Designing a minibinder against Bacteroides ferritin

The target is ferritin from Bacteroides sp.: MLQKKVEDILNVQVDKEGYSSHLYLSMATWAENQGLGGIAEWLYLQAEEERMHMLKLIRYITERDGQAKIITVKEPPAEFGSAGEIFEKVFEHERFISASINEIVQVCIEENDHTTHSWIQWFVTEQIEEEASVKSIIDRLKLAGDHLYMFDRDILGMRSGGGEAPAE

The starting minibinder is: NDEDDAGLTPEERRMRKARRELFGSLRRRQAYYRRLLRKLRAAGGDSPEIQAKIADAEFMLREIREVLAQ

All structures and outcomes here come from computational prediction, not from laboratory measurement.

1. What does M60→V, in the binder's second helix, do to the starting design? Predicted affinity decreases. The methionine lies against target M150 and R153, whereas the mutant cannot be placed on the target with confidence, so its contacts are unknown. Valine is shorter and branches near the backbone, so it probably cannot reach the same surface. The edit is dropped.

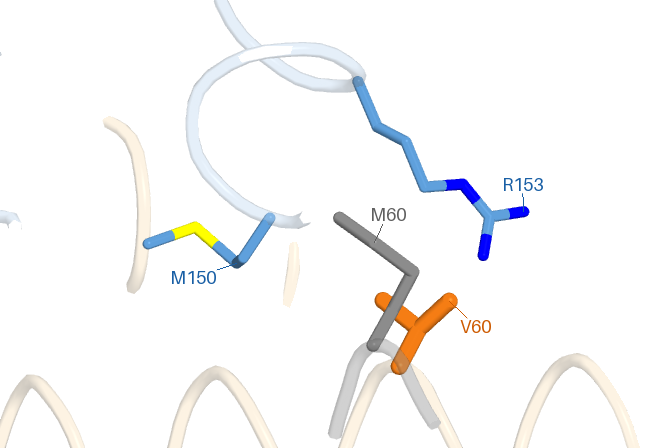
Binder edit M60→V beside target M150 and R153, with the old side chain in gray, the new one in orange and target residues in blue. The close-ups each come from a single predicted structure, whose polar contacts are dashed; the discussion ignores those that don't recur across predictions.

2. How does the starting design respond to R14→Y/R28→N/Q70→I? Predicted binding is much weaker, and no reliable pose emerges. In the binder's first helix, R14 originally forms a salt bridge with target D139 and R28 rests against target G163, while the terminal Q70 only grazes target L143. Removing the arginines may cost both charge pairing and reach, but no single edit can be blamed, and none is kept.

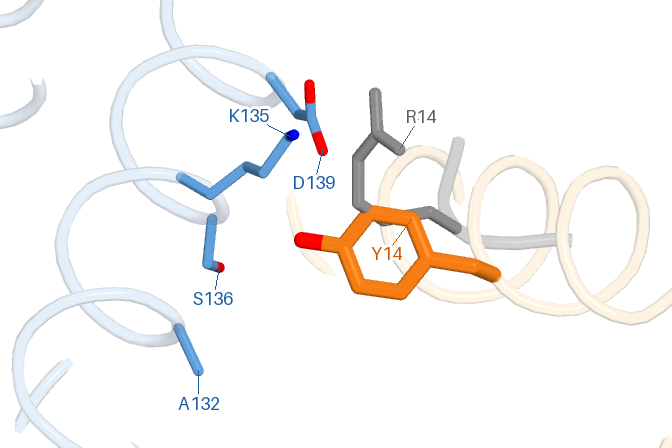
R14→Y near target K135, S136 and D139, with the mutant laid onto the earlier design's pose.

3. What follows from A18→Y in the binder's first helix? This edit is predicted to destabilize the complex greatly and is discarded. The alanine sits against target D139, and the mutant has no dependable placement. A likely reason is that the binder helix passes too close to the target here to admit an aromatic ring.

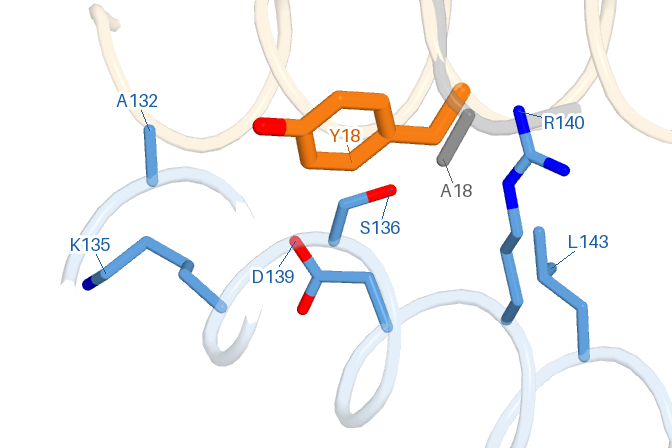
A18→Y with nearby target residues, including S136, D139, R140 and L143.

4. Where does E21→P, also in the first helix, rank against the starting design? It ranks worse and is set aside. The glutamate makes a salt bridge with target R140, which proline cannot form. Proline also lacks the backbone NH that helps hold a helix together. Either could matter, and the mutant's pose is too uncertain to tell them apart.

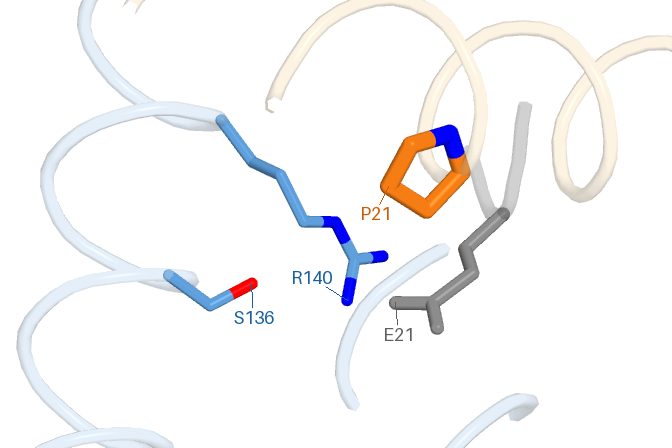
E21→P alongside target S136 and R140.

5. Does F23→K in the binder's first helix alter predicted binding? It stays about the same. Neither side chain has a steady contact with the target, which may explain why so different a residue is tolerated. Elsewhere, binder E21 loses its salt bridge to target R140 and binder R29 loses its contact with target P166, at no evident net cost. The starting design remains the best design so far.

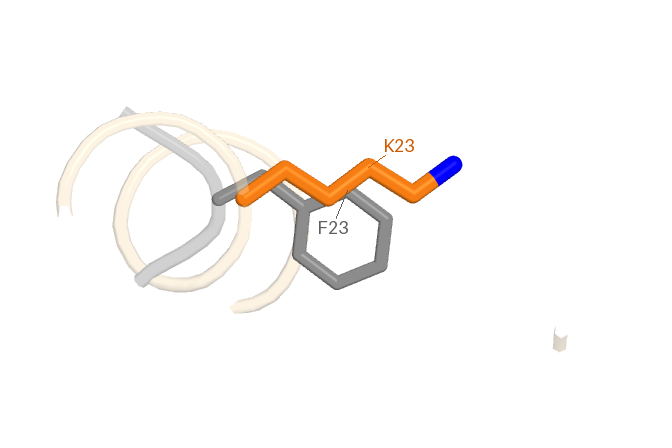
F23→K, with no target residue close enough to be drawn.

6. What is the effect of E63→S in the binder's second helix? Predicted affinity is essentially unchanged, and the edit is not adopted. Serine keeps the glutamate's contacts with target H147 and M150 but loses its hydrogen bond to H147. Binder E66 now bonds to that histidine, and binder I64 settles against target M150, so neighbors may be making up the difference.

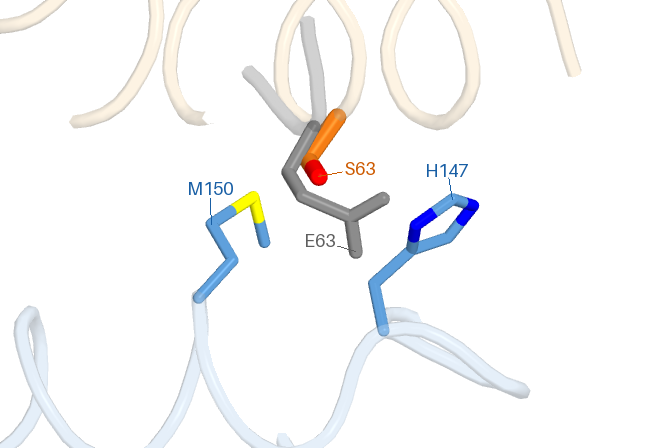
E63→S next to target H147 and M150.

7. How does the charge reversal R14→E fare in the binder's first helix? It is predicted to diminish binding, so the arginine stays. That residue pairs with target D139, although it also lies against the like-charged target K135. Glutamate might suit the lysine but would be expected to repel the aspartate. The result suggests that the aspartate matters more, though there is no trustworthy pose to confirm it.

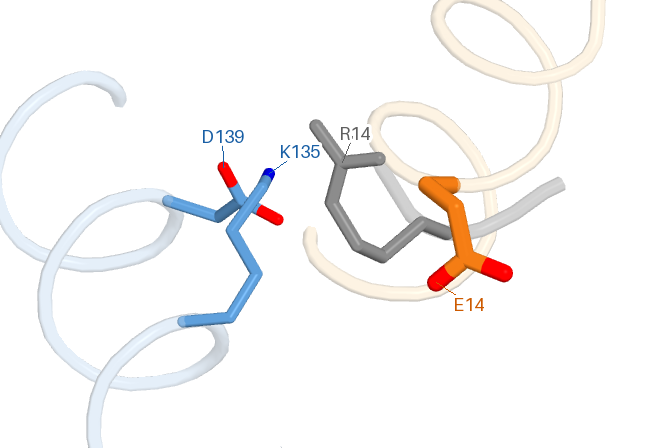
R14→E with target K135 and D139.

8. What happens when the binder takes R28→T/E63→T/E66→Q together? Predicted affinity decreases sharply, the binding geometry is unresolved, and the edits are dropped. Beforehand, binder R28 touches target G163, and both glutamates touch target H147, with E63 hydrogen bonding to it. Since serine is tolerated at binder position 63, losing that bond is unlikely to be the whole explanation. Threonine's modest helix preference may contribute, as may changing both glutamates at once.

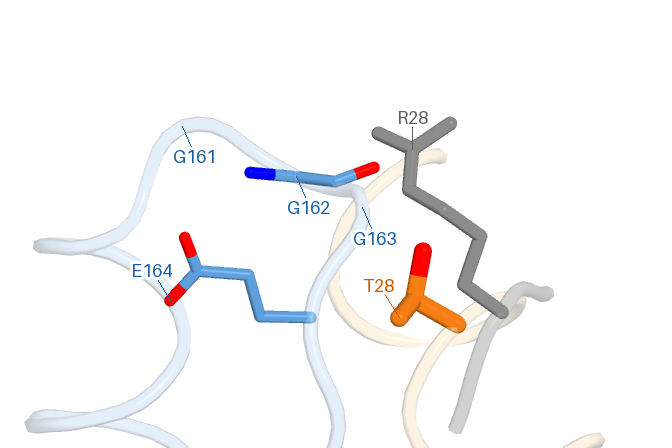
R28→T near target G161, G162, G163 and E164, with the mutant superimposed on the earlier design's pose.

9. How does R29→W/A43→K/I64→M, spanning both binder helices, compare with the starting design? Predicted binding is much stronger, and this becomes the best design so far. In the first helix, R29 forms a salt bridge with target D154, hydrogen bonds to the backbone of target R153 and touches target P166. Its replacement, W29, hydrogen bonds to D154 and lies against target R153, A165 and P166. In the second helix, M64 rests on target M150, which isoleucine only brushes, while binder position 43 has no steady contact either way. Binder L22 also gains contact with target R140 and binder S25 with target G163, though binder E21 loses its salt bridge. A broad ring that can donate a hydrogen bond and a longer nonpolar side chain plausibly improve the fit, but their contributions are not separated. All three edits carry forward.

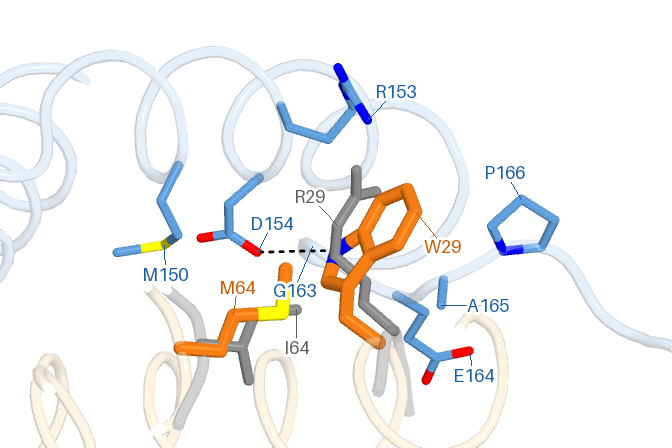
R29→W and I64→M among target residues including M150, R153, D154, A165 and P166.

10. What does F23→K/M60→V/E63→M do to this new binder? The mutant ranks far worse, has no convincing pose and is not kept. In the best design so far, binder M60 contacts target Y149, M150 and R153, and binder E63 hydrogen bonds to target H147. Binder F23 has no steady contact and its edit is neutral in the starting design, so the two second-helix edits are the likelier causes.

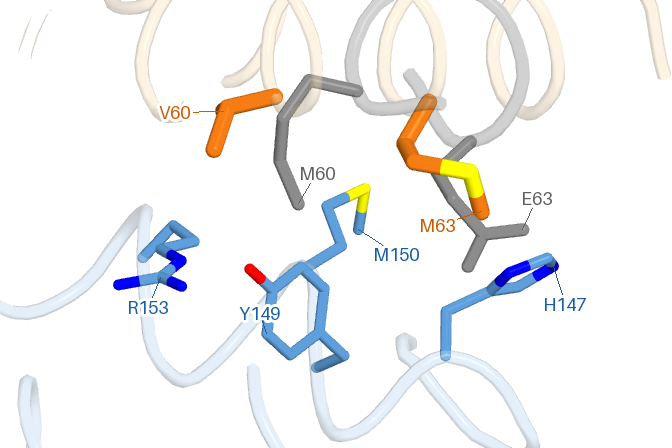
E63→M and M60→V with target H147, Y149, M150 and R153.

11. What is predicted for the binder edits S25→F/M60→R/E63→A? They are predicted to destabilize the complex severely and are discarded. The small binder S25 hydrogen bonds to target D154 and the backbone of target G163, which a phenylalanine side chain cannot do. Arginine at binder position 60 would bring positive charge near target R153, and alanine at 63 cannot bond to target H147. With no reliable model of the complex, each is only a possible cause.

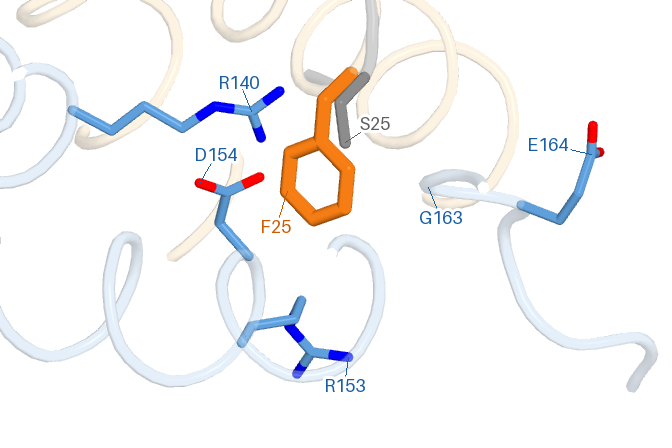
S25→F amid target R140, R153, D154, G163 and E164.

12. How does M60→V alone fare in the best design so far? Predicted affinity decreases steeply, so methionine is retained. Binder M60 spans target Y149, M150 and R153, while the valine mutant finds no well-defined placement. The same edit loses in both backgrounds, supporting the inference that this patch favors a long, flexible, nonpolar side chain.

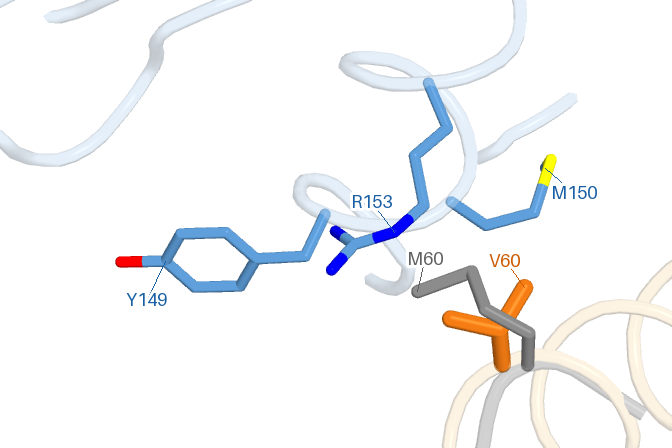
M60→V beside target Y149, M150 and R153.

13. What comes of R19→V/R28→K/E66→L in the binder? Predicted binding is far weaker, with an uncertain pose, and the edits go no further. Before the change, binder R19 skims target L143, R28 lies against target E164, and E66 meets target H147. Lysine preserves charge but not arginine's flat, hydrogen-bonding tip, and the other edits replace charged residues with nonpolar ones. The contacts do not reveal which matters most.

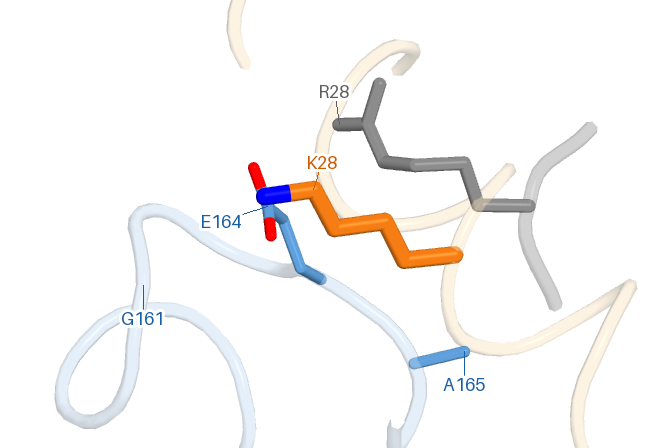
R28→K near target G161, E164 and A165, with the mutant overlaid on the earlier design's pose.

14. Does exchanging one aromatic residue for another, Y33→W in the binder's first helix, make a difference? It is predicted to diminish binding greatly, and tyrosine stays. The tyrosine hydrogen bonds to target R153. Tryptophan is bulkier and has no hydroxyl to accept such a bond, which could explain the loss, although the mutant's own contacts cannot be established.

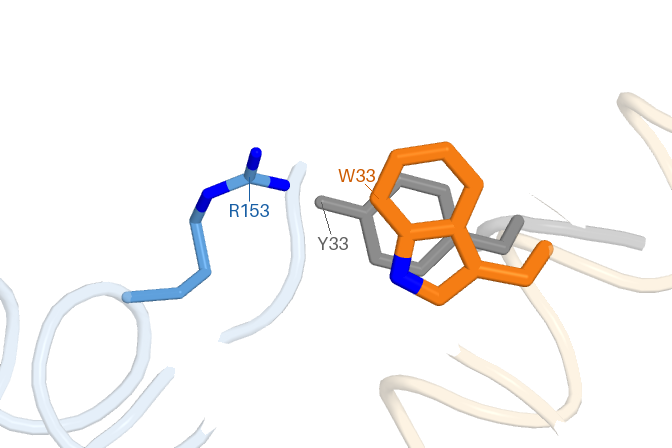
Y33→W next to target R153.

15. Where does the binder rank with R19→M/W29→F/F59→Y? It ranks far worse than the best design so far, which is retained. Binder W29 hydrogen bonds to target D154, F59 leans on target Y149, and R19 has only a glancing contact with target L143. Phenylalanine lacks tryptophan's ring NH and covers less surface, making it a reasonable suspect. However, the mutant has no credible pose, and the other two edits may share responsibility.

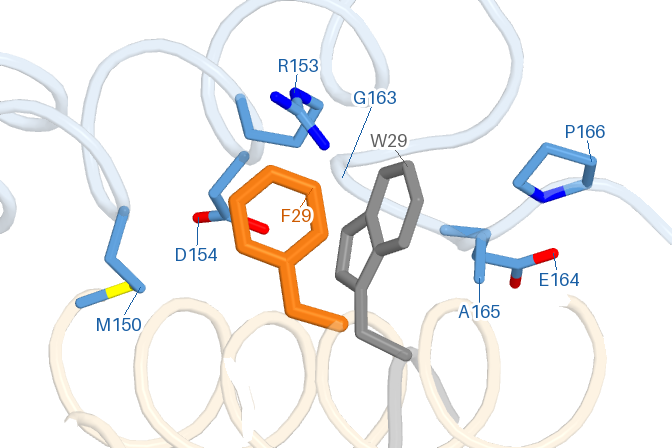
W29→F near target R153, D154, A165 and P166, with the mutant laid onto the earlier design's pose.

16. What does E63→M do on its own in the binder's second helix? Predicted affinity decreases by a wide margin, and the edit is dropped. The glutamate touches target H147 and M150 and hydrogen bonds to the histidine, while the methionine's position is unresolved. Serine also lacks that bond yet is tolerated in the starting design. The site may therefore accept a small polar residue more readily than a long nonpolar one, though the two backgrounds differ.

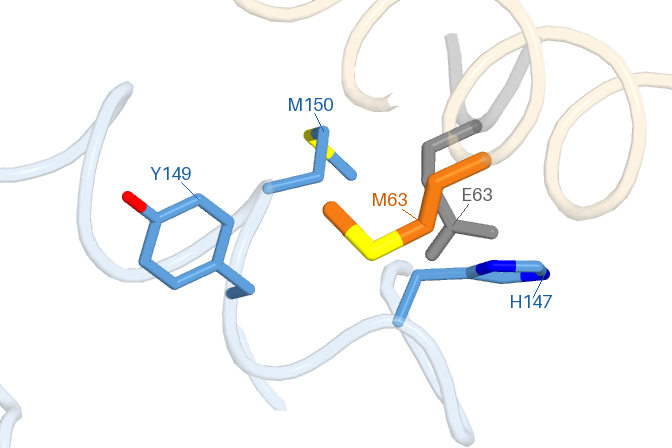
E63→M with target H147, Y149 and M150, the mutant being superimposed on the earlier design's pose.

17. How does L37→K in the binder's first helix affect the complex? It is predicted to boost binding and is carried forward in the new best design so far. Neither residue contacts the target steadily. Elsewhere, binder A18 gains contact with target D139, and binder E21 hydrogen bonds to target S136 and rests against target R140. Binder M15 loses contact with target D139, as does binder S25 with target G163. Lysine might suit this part of the helix better and shift how it sits, but no direct contact explains the gain.

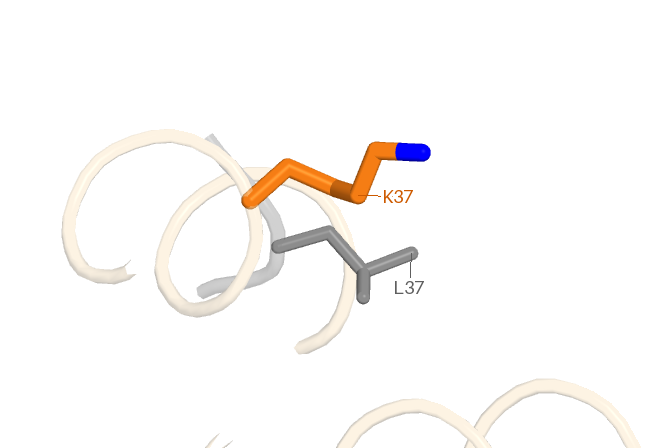
L37→K, with the old binder laid onto the new pose and no target residue near enough to be drawn.

18. What about N1→S, in the loop at the binder's amino terminus? The mutant ranks about the same, and the edit is not kept. Neither small polar residue engages the target steadily, which fits the lack of effect. A salt bridge appears between binder R28 and target D154 without a clear benefit.

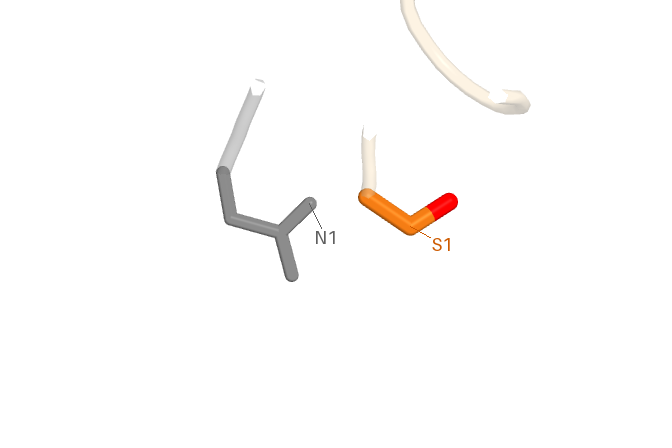
N1→S, with the old binder overlaid on the new pose and no target residue within drawing distance.

19. What results from E11→R/R14→A/L22→Y, all in the binder's first helix? Predicted binding is weaker, so the edits are left out. Binder Y22 keeps leucine's contacts with target R140 and L143, reaches target M150 and hydrogen bonds to the R140 backbone. However, binder A14 loses the salt bridge to target D139, and binder R11 puts positive charge near target K142, which the glutamate only grazes. Binder M15 also shifts from target L143 to D139. The electrostatic costs may outweigh the added contacts, though the tyrosine's own effect is unknown.

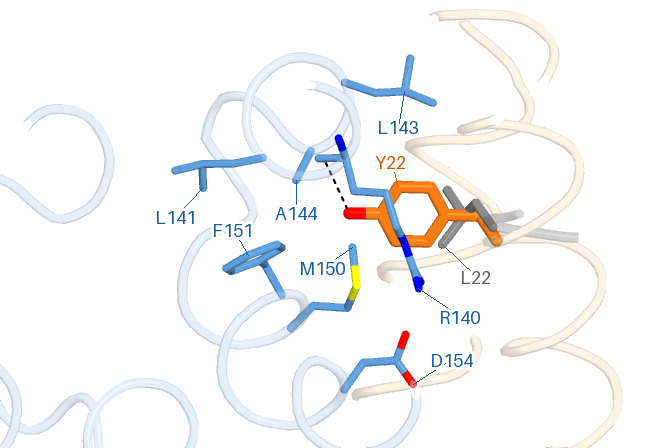
L22→Y among target residues including R140, L143, M150 and D154.

The best design overall is mutant 17, which carries R29→W/L37→K/A43→K/I64→M and ranks far better than the start, with a confidently predicted interface. Its sequence is: NDEDDAGLTPEERRMRKARRELFGSLRRWQAYYRRLKRKLRAKGGDSPEIQAKIADAEFMLREMREVLAQ

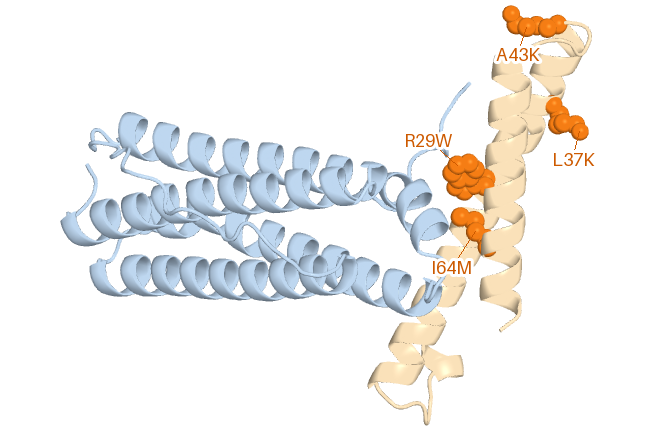
The whole final complex, with the target in pale blue, the binder in pale orange and side chains that differ from the start as orange spheres.

The predictions favor a binder that covers the target's stretch from Y149 to D154 with long nonpolar side chains and satisfies the charged groups there. Binder M60 lies against target M150, R153 and D154, flanked by binder M64 on target M150 and binder F59 on target Y149. Binder W29 combines a hydrogen bond to target D154 with a broad contact on target A165 and P166, although its benefit is seen only together with other edits. A small polar residue at binder position 25 bonds to target R140 and D154, and an acidic one at 56 pairs with target R153. Tyrosine is favored over tryptophan at binder position 33, even though its bond to target R153 is not among the final contacts.

Along the target's K135 to L143 stretch, the favored binder has arginine at 14 to pair with target D139, a small residue at 18, and nonpolar M15 and L22 against target L143. Near target H147, binder position 63 appears to suit a polar side chain. Binder R28 and R35 reach the target's tail at G163 and E164, and lysine is preferred to leucine at binder position 37 despite making no steady contact.

The binder edits that the predictions most clearly disfavor are a negative charge at 14, a bulky ring at 18, proline at 21, tryptophan at 33, valine at 60 and methionine at 63. Replacing binder S25, R28 or W29 also looks risky, but that evidence comes only from mutants with several edits.